Interviewer: The target is a TetR/AcrR family transcriptional regulator from Actinomycetes: MLTAKTGRNSQDKPARTRERYNRDDNVIAAAISVMSEKGYASTSIQEVAERVGVLKGSLYHYFSSKEELLFRILEESHEQSREIHRAVIELDLPPVETLLLYVRRLSEWYLANIERANIFFTEMKHLSGERHVAAAGWGRAFERDISEQVIAGQADGSIRDDIDQRLLTRFIIGAVNNVRFWPSRRSSHKFDDDSIVAALVALIGDSIMPHSYARGPLSPKSASIAFSDPT

The starting design is a 74-residue minibinder: MDDEEEEFFALFGSPDPSFRALQKHFADRFQELKARGADSEALRAVFRILKGAFQDILEELEEEEEDDDDDDDE

Predicted structure:
């Protein structure tokens, strides 16, 4: 239930701030659910309010428009990807290993957040003005996070240098972006998300590492786990 | 060769040599894993993901060609 206390007083005490976070999360989750079902254009603020169980007017304490609501969803998705990147970079691994770990962590995130991931990749085009500019910057930052590791890996010999770094970067981005289309719930119980992500990362590594660097694109154990005989 | 594999190999029609090289490497690796008896359900899931990646790249390359044509007359 949303309350007017948070909208009236910007000097709220910590306890009120925590209550506001809980209500914000519920509104955002409902918006994600509705947008995932119908797409941005067909989403109405009224339907989001009904999903949360509040009056439409109560939502205007959070945001002034459907576009602002979309922007908030996308901004949170961007922030989460930035934290993943930061955590991976902090490990100070060689370029190809940094890249593959980042791909692994992002893929895990997408599978845990399918609805949010779908909105991020399909609905950003509905932003305008300053929001559009900001979101475009997030896209460039994501691309740069990957391209820097590709370039560094080409320089140190761990990533093939016979293919342009922009194509390799787009390949990796495309692979991660397409993880959202593999529905774990429709698959057999014999393969969990971790197994599929491990297999994907191994095959991406095989595709981008030069023959002289690779110890084998898929280890016998990794291949056995991910590509075992069907049961 | 099943229908999805056949559709994937049709992507070799791309004019970009680097795209074709990367796609061929992936296709060869996919066939190698299939020949080793990898689980066909997991292998198909990964294949669909990477096929989608190549389709996305092809669309982006086509958009870049359209933007170049719109920007200049050569």
């Amino acid at each position: 239930m949303l309350t007017a206390k948070t909208g009236r007083n910007s000097q709220d005490k910590p306890a009120r701030t925590r209550e506001r976070y809980n209500r914000d999360d519920n509104v955002i989750a409902a918006a994600i659910s509705v947008m995932s079902e119908k797409g941005y254009a067909s989403t109405s603020i009224q339907e989001v309010a009904e999903r949360v169980g509040v009056l439409k007017g109560s939502l205007y304490h959070y945001f002034s428009s459907k576009e602002e609501l979309l922007f908030r969803i996308l901004e949170e998705s961007h922030e989460q990807s930035r934290e993943i990147h930061r955590a991976v970079i902090e490990l100070d691994l060689p370029p190809v290993e940094t890249l593959l770990l980042y791909v692994r962590r992002l893929s895990e995130w997408y599978l845990a957040n399918i609805e949010r991931a779908n909105i991020f990749f399909t609905e950003m085009k509905h932003l305008s003005g300053e929001r559009h500019v900001a979101a475009a910057g997030w896209g460039r930052a994501f691309e740069r996070d990957i391209s820097e590791q590709v370039i560094a890996g080409q320089a140190d010999g761990s990533i093939r240098d016979d293919i342009d770094q922009r194509l390799l970067t787009r390949f990796i981005i495309g692979a991660v972006n397409n993880v959202r289309f593999w529905p774990s719930r429709r698959s057999s119980h014999k393969f969990d998300d971790d197994s599929i992500v491990a297999a994907l990362v191994a095959l991406i590594g095989d595709s981008i590492m030069p023959h002289s660097y690779a110890r084998g694109p898929l280890s016998p154990k990794s291949a056995s786990i991910a590509f075992s005989d069907p049961t | 060769m099943d229908d999805e594999e056949e559709e994937f190999f049709a992507l070799f029609g791309s004019p970009d040599p680097s795209f074709r090289a990367l796609q061929k490497h992936f296709a060869d690796r996919f066939q190698e894993l299939k020949a080793r008896g990898a689980d066909s359900e997991a292998l198909r899931a990964v294949f669909r993901i990477l096929k989608g990646a190549f389709q996305d790249i092809l669309e982006e390359l086509e958009e870049e060609e359209e933007d170049d044509d719109d920007d200049d007359d050569e």

How does it sit?

Designer: Its second and third helices lay hydrophobic side chains against the target, notably on F171, A175, L200 and L203, with polar contacts to R170, N178 and D206. Residues numbered 160 and above are the target's; the rest we discuss are the binder's. All structures, and all verdicts on binding, come from computation rather than measurement. Each trial is compared with the parent, the best design so far.

Interviewer: The first trial is R29→A + A38→K + D39→E. R29 forms a salt bridge with D206, A38 touches F227, and D39 contacts F191 and the F227 backbone.

Designer: It scores far below the parent. No reliable pose emerges, so the new contacts are unknown. Losing the salt bridge or disturbing the binder's loop could be responsible.

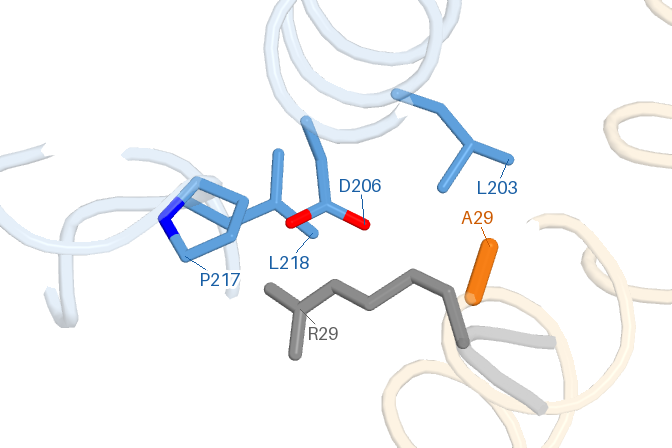
R29→A overlaid on the parent's pose near L203 and D206, with the old side chain gray, the new one orange and target residues blue. Only one of the repeated predictions is pictured each time, with dashes for its possible hydrogen bonds; the discussion ignores those that don't recur across predictions.

Interviewer: What about A42→V, where the third helix rests on F191?

Designer: That is predicted to improve binding and becomes the parent. Valine keeps the contact, and its extra methyl groups probably fill this hydrophobic spot better.

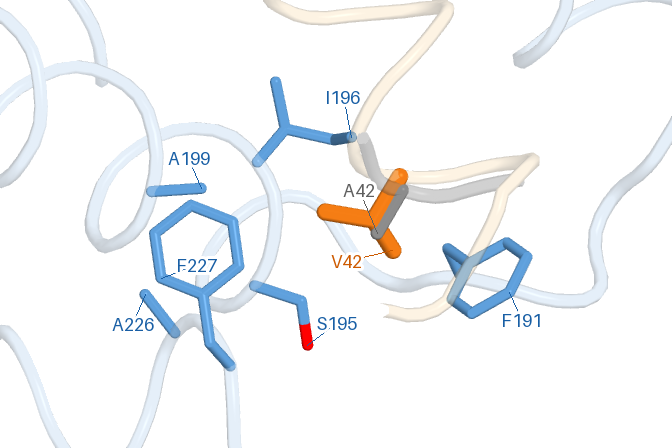
A42→V with F191, S195, I196 and A199.

Interviewer: Then A38→L + A45→I + I49→T? A38 lies against F227, A45 against W182, and I49 among A175, N178, V179 and L200.

Designer: Predicted affinity is lower. L38 only grazes A199, while I45 adds P183, F191 and I196. T49 hydrogen-bonds to W182 but loses V179. A smaller, polar residue may suit that largely nonpolar pocket poorly, though its effect isn't isolated.

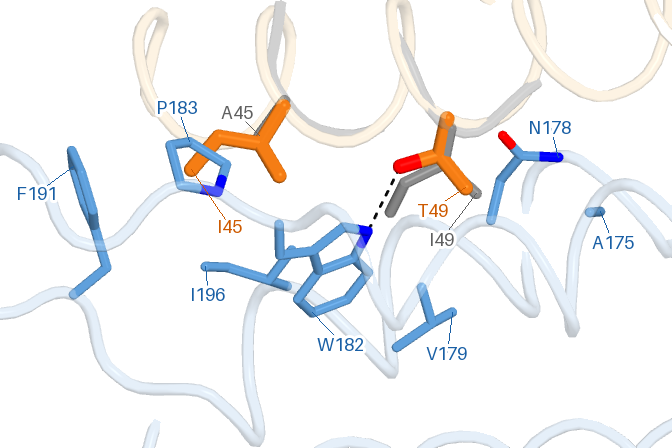
I49→T and A45→I with A175, N178, V179, W182 and I196.

Interviewer: E60 makes a salt bridge with R170. How does E60→F fare?

Designer: It scores below the parent. The ring lies against R166, L167 and R170, and E64 also loses its bridge to R170. A bulky aromatic may be a poor match for this charged edge, despite the added packing.

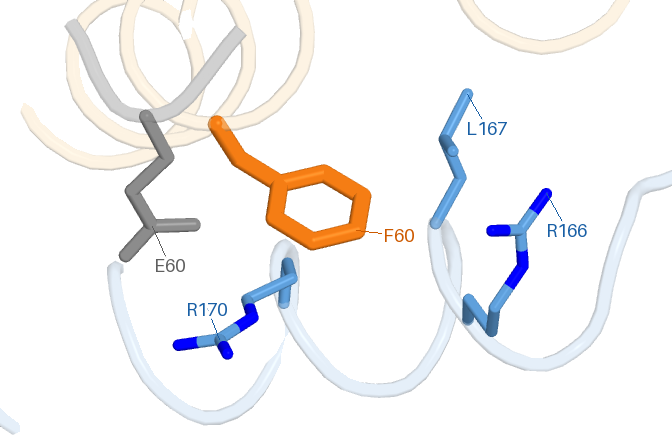
E60→F with R166, L167 and R170.

Interviewer: L33→F + L43→Y replaces two leucines that touch F227.

Designer: The pair is predicted to be damaging. F33 meets L203 instead, Y43 finds no lasting contact, and H25 loses its hydrogen bond to D206. Perhaps the larger rings shift the helices.

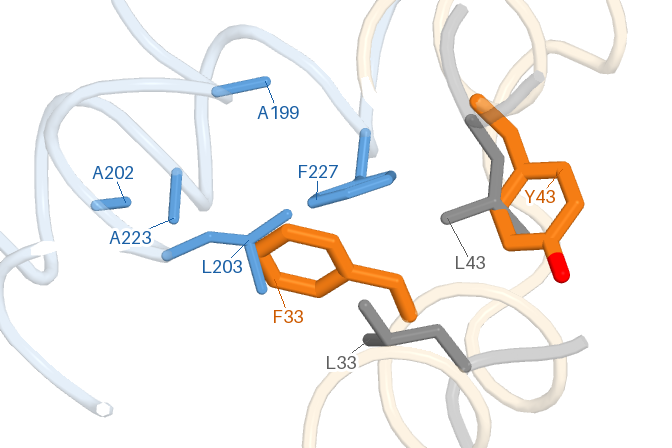
L33→F and L43→Y with A199, L203 and F227.

Interviewer: And D56→N, where the aspartate hydrogen-bonds to N178?

Designer: It is predicted to impair binding. Asparagine only brushes N178, but that lost bond need not be the cause, and the contacts offer no firm explanation.

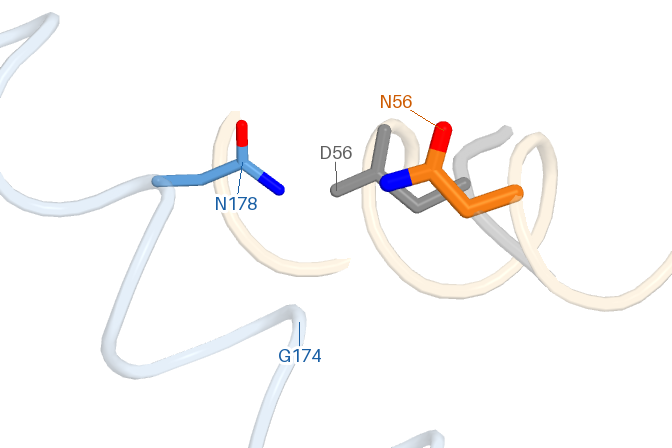
D56→N with G174 and N178.

Interviewer: Take H25→Y + V46→A. H25 bonds to D206 and touches S207; V46 sits against A199, L200 and L203.

Designer: Predicted affinity is much lower. Y25 packs against D206, S207 and R215 and bonds to H211, but A46 keeps only A199. I suspect a gap in the hydrophobic core, although tyrosine could contribute.

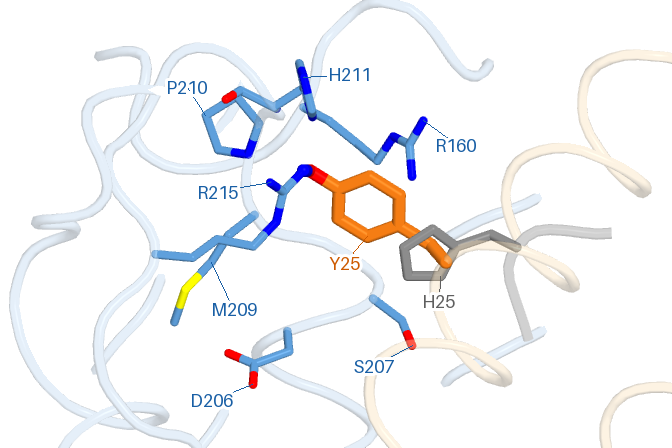
H25→Y with D206, S207, H211 and R215.

Interviewer: H25→R + L33→A changes that same histidine, along with the leucine on F227.

Designer: This scores above the parent and replaces it. R25 hydrogen-bonds to the backbones of D206 and M209 and still touches S207, while A33 has no stable contact. Arginine's reach and multiple donors may outweigh repulsion from nearby R160, but either mutation could supply the gain.

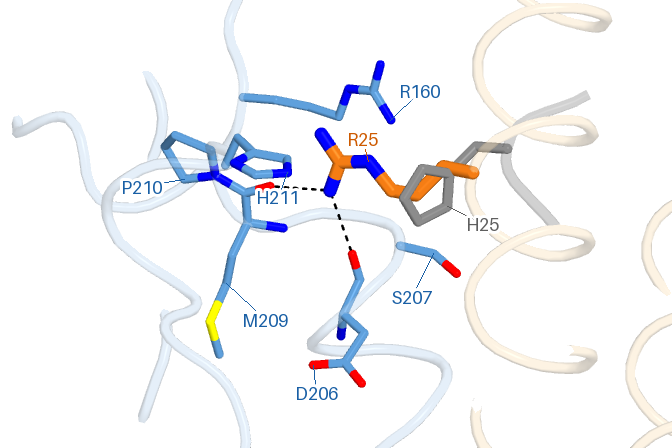
H25→R with R160, D206, S207 and M209.

Interviewer: What of A21→G + V42→Y? A21 skims R160 and I163, and V42 now rests on S195 and I196.

Designer: Together they are predicted to be very damaging. G21 loses contact. Y42 touches F191 and I196 and bonds to the S195 backbone, while L22 loses L168 and F171. Tyrosine may be too large here, or glycine may loosen the second helix.

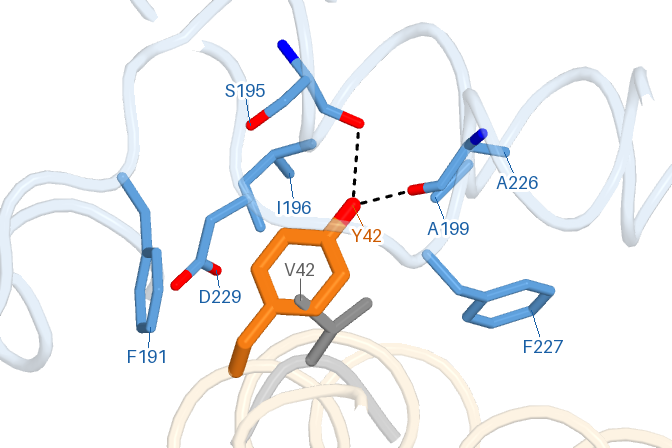
V42→Y with F191, S195 and I196.

Interviewer: Next is D56→Q + I57→V. D56 bonds to N178, and I57 covers L167, R170 and F171.

Designer: It scores level with the parent, which stays. Q56 lightly touches G174, N177 and N178. V57 gives up L167 but keeps R170 and F171, which may be enough.

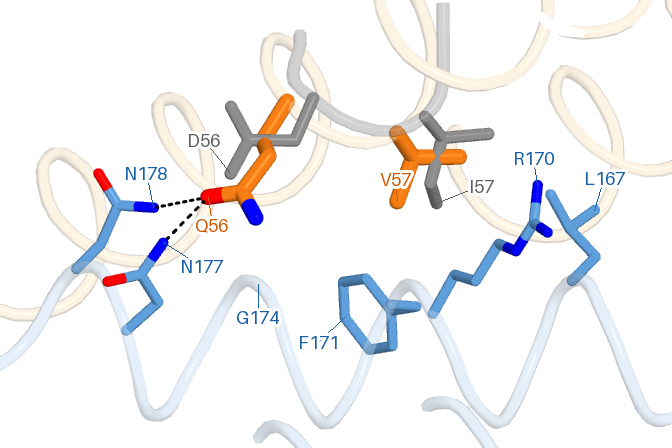
I57→V and D56→Q with L167, R170, F171 and N178.

Interviewer: And D56→Q alone, at that N178 contact?

Designer: It is predicted to be tolerated, with no gain. Glutamine just grazes G174 and N178, so the hydrogen bond seems dispensable in this parent. That suggests the valine was roughly neutral too.

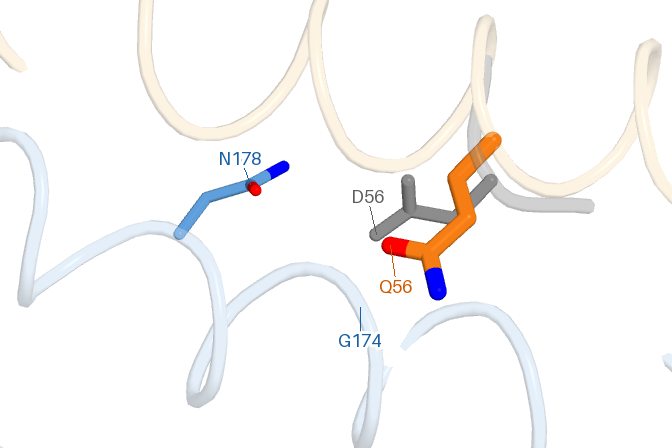
D56→Q with G174 and N178.

Interviewer: D56→E lengthens the same N178 partner while keeping its charge.

Designer: Predicted affinity is about the same, so D56 stays. Glutamate preserves the bond. Since glutamine manages without either bond or charge, asparagine's drop, in an earlier parent, remains unexplained.

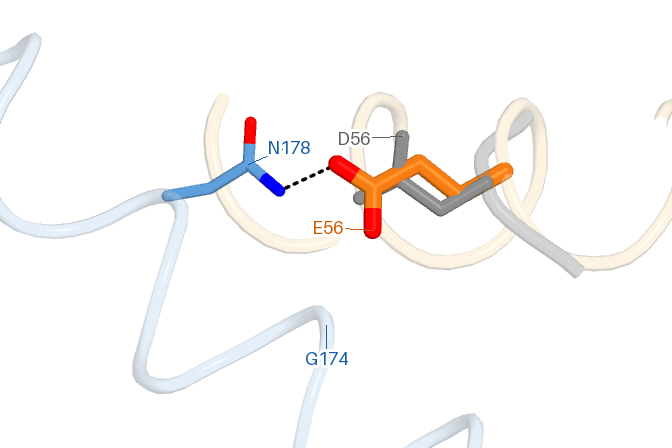
D56→E with G174 and N178.

Interviewer: How about A21→Y + R29→I + G52→N? R29 lies against D206, while A21 skims R160 and I163, and G52 skims N178.

Designer: That falls far below the parent in score. Y21 hardly touches I163, I29 meets L203, D206 and S207, and N52 presses on N178. R25 loses its M209 bond and I49 loses L200. Isoleucine may be ill suited beside an aspartate, or the added bulk may displace the binder.

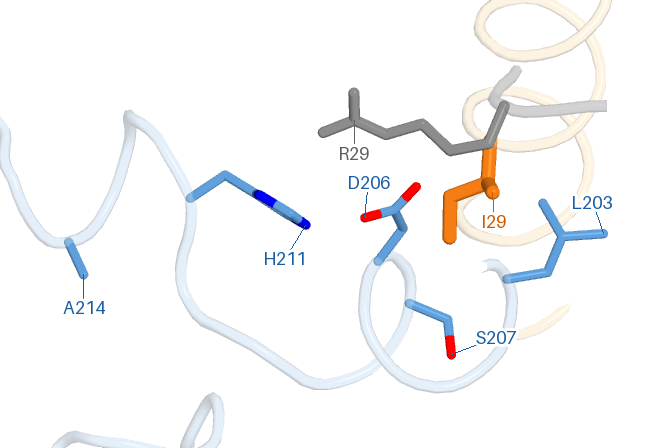
R29→I with L203, D206 and S207.

Interviewer: E32→R reverses a charge that has no regular target partner.

Designer: It is predicted to be neutral and isn't kept. R32 finds no partner either, which probably explains that, though R36 now touches P217.

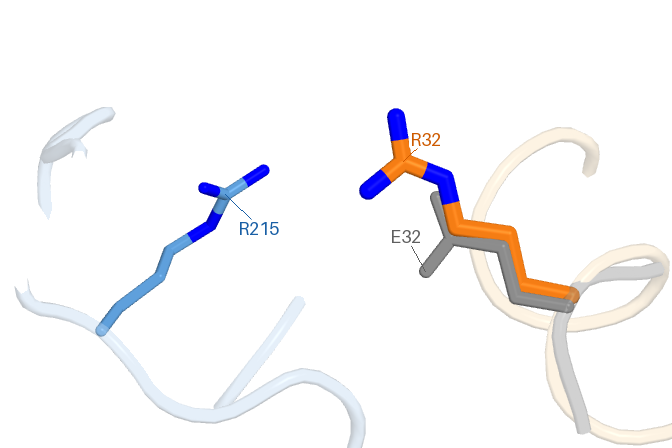
E32→R with R215.

Interviewer: In S18→A + E60→N, the serine touches I163 and the glutamate pairs with R170.

Designer: Predicted binding is essentially unchanged, and the parent stays. A18 still touches I163, while N60 loses contact. The salt bridge therefore looks optional, suggesting that phenylalanine's earlier cost involved more than removing a charge.

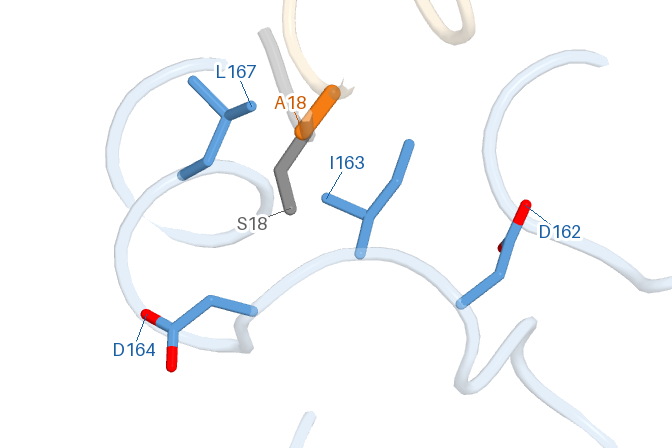
S18→A with D162, I163, D164 and L167.

Interviewer: What happens with E32→R + R36→A + F47→L? None of those residues has a persistent target contact.

Designer: The combination is predicted to be advantageous and becomes the parent. The new side chains make no lasting contacts either; F26 gains L203, while L22 loses I163 and L168. The contacts don't explain the gain. E32→R alone was neutral, so the other mutations probably matter, perhaps through the binder's own packing.

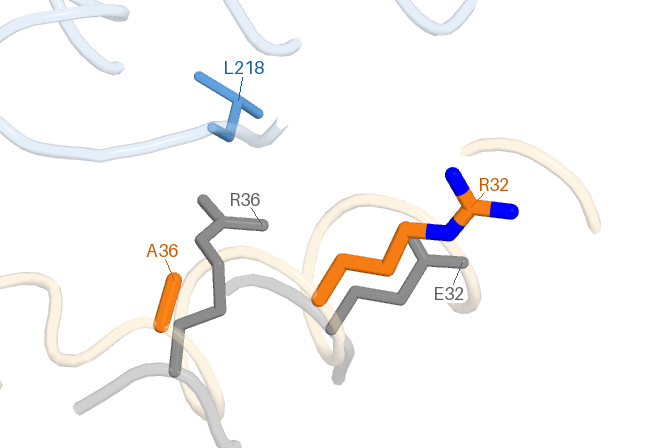
E32→R and R36→A with L218.

Interviewer: And S14→F + R29→A + E60→Q? S14 has no stable contact, R29 lies on D206, and E60 pairs with R170.

Designer: It is predicted to impair binding severely and is dropped. F14 finds no partner, A29 still touches D206, and Q60 only brushes R170. R32 picks up a salt bridge to D206. Since asparagine was tolerated at 60, I suspect the loss of R29, though an exposed phenylalanine could also hurt.

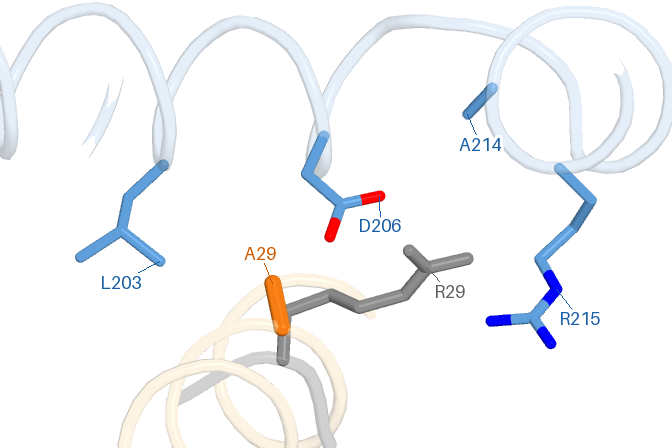
R29→A with L203, D206, A214 and R215.

Interviewer: Which design is best overall?

Designer: The one carrying H25→R + E32→R + L33→A + R36→A + A42→V + F47→L. It scores far above the start, with a confidently modelled interface: MDDEEEEFFALFGSPDPSFRALQKRFADRFQRAKAAGADSEVLRAVLRILKGAFQDILEELEEEEEDDDDDDDE

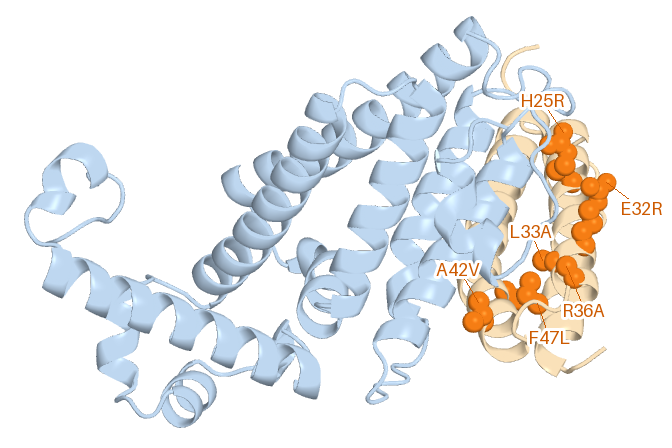
The final complex, with the target pale blue, the binder pale orange and the side chains that differ from the start as orange spheres.

Interviewer: What does this target want from a binder?

Designer: The predictions favor a hydrophobic face: L22, F54 and I57 on F171, F26 on L203, and V46, I49 and L50 across A175, V179, A199 and L200. Position 42 does well with a compact, branched side chain, and valine is the only mutation shown to help on its own.

Around D206, they favor arginine at 25, reaching the target's backbone, and keeping arginine at 29. Every trial replacing R29 scores far lower, although each includes other mutations. The opposite edge is more forgiving: 56 accepts aspartate, glutamate or glutamine, 57 accepts valine, and 60 can do without its salt bridge.

They argue against asparagine at 56 and phenylalanine at 60. Less certainly, since these changes came in combinations, they disfavor shrinking 46, making 49 polar, or putting aromatic rings at 33, 42 or 43.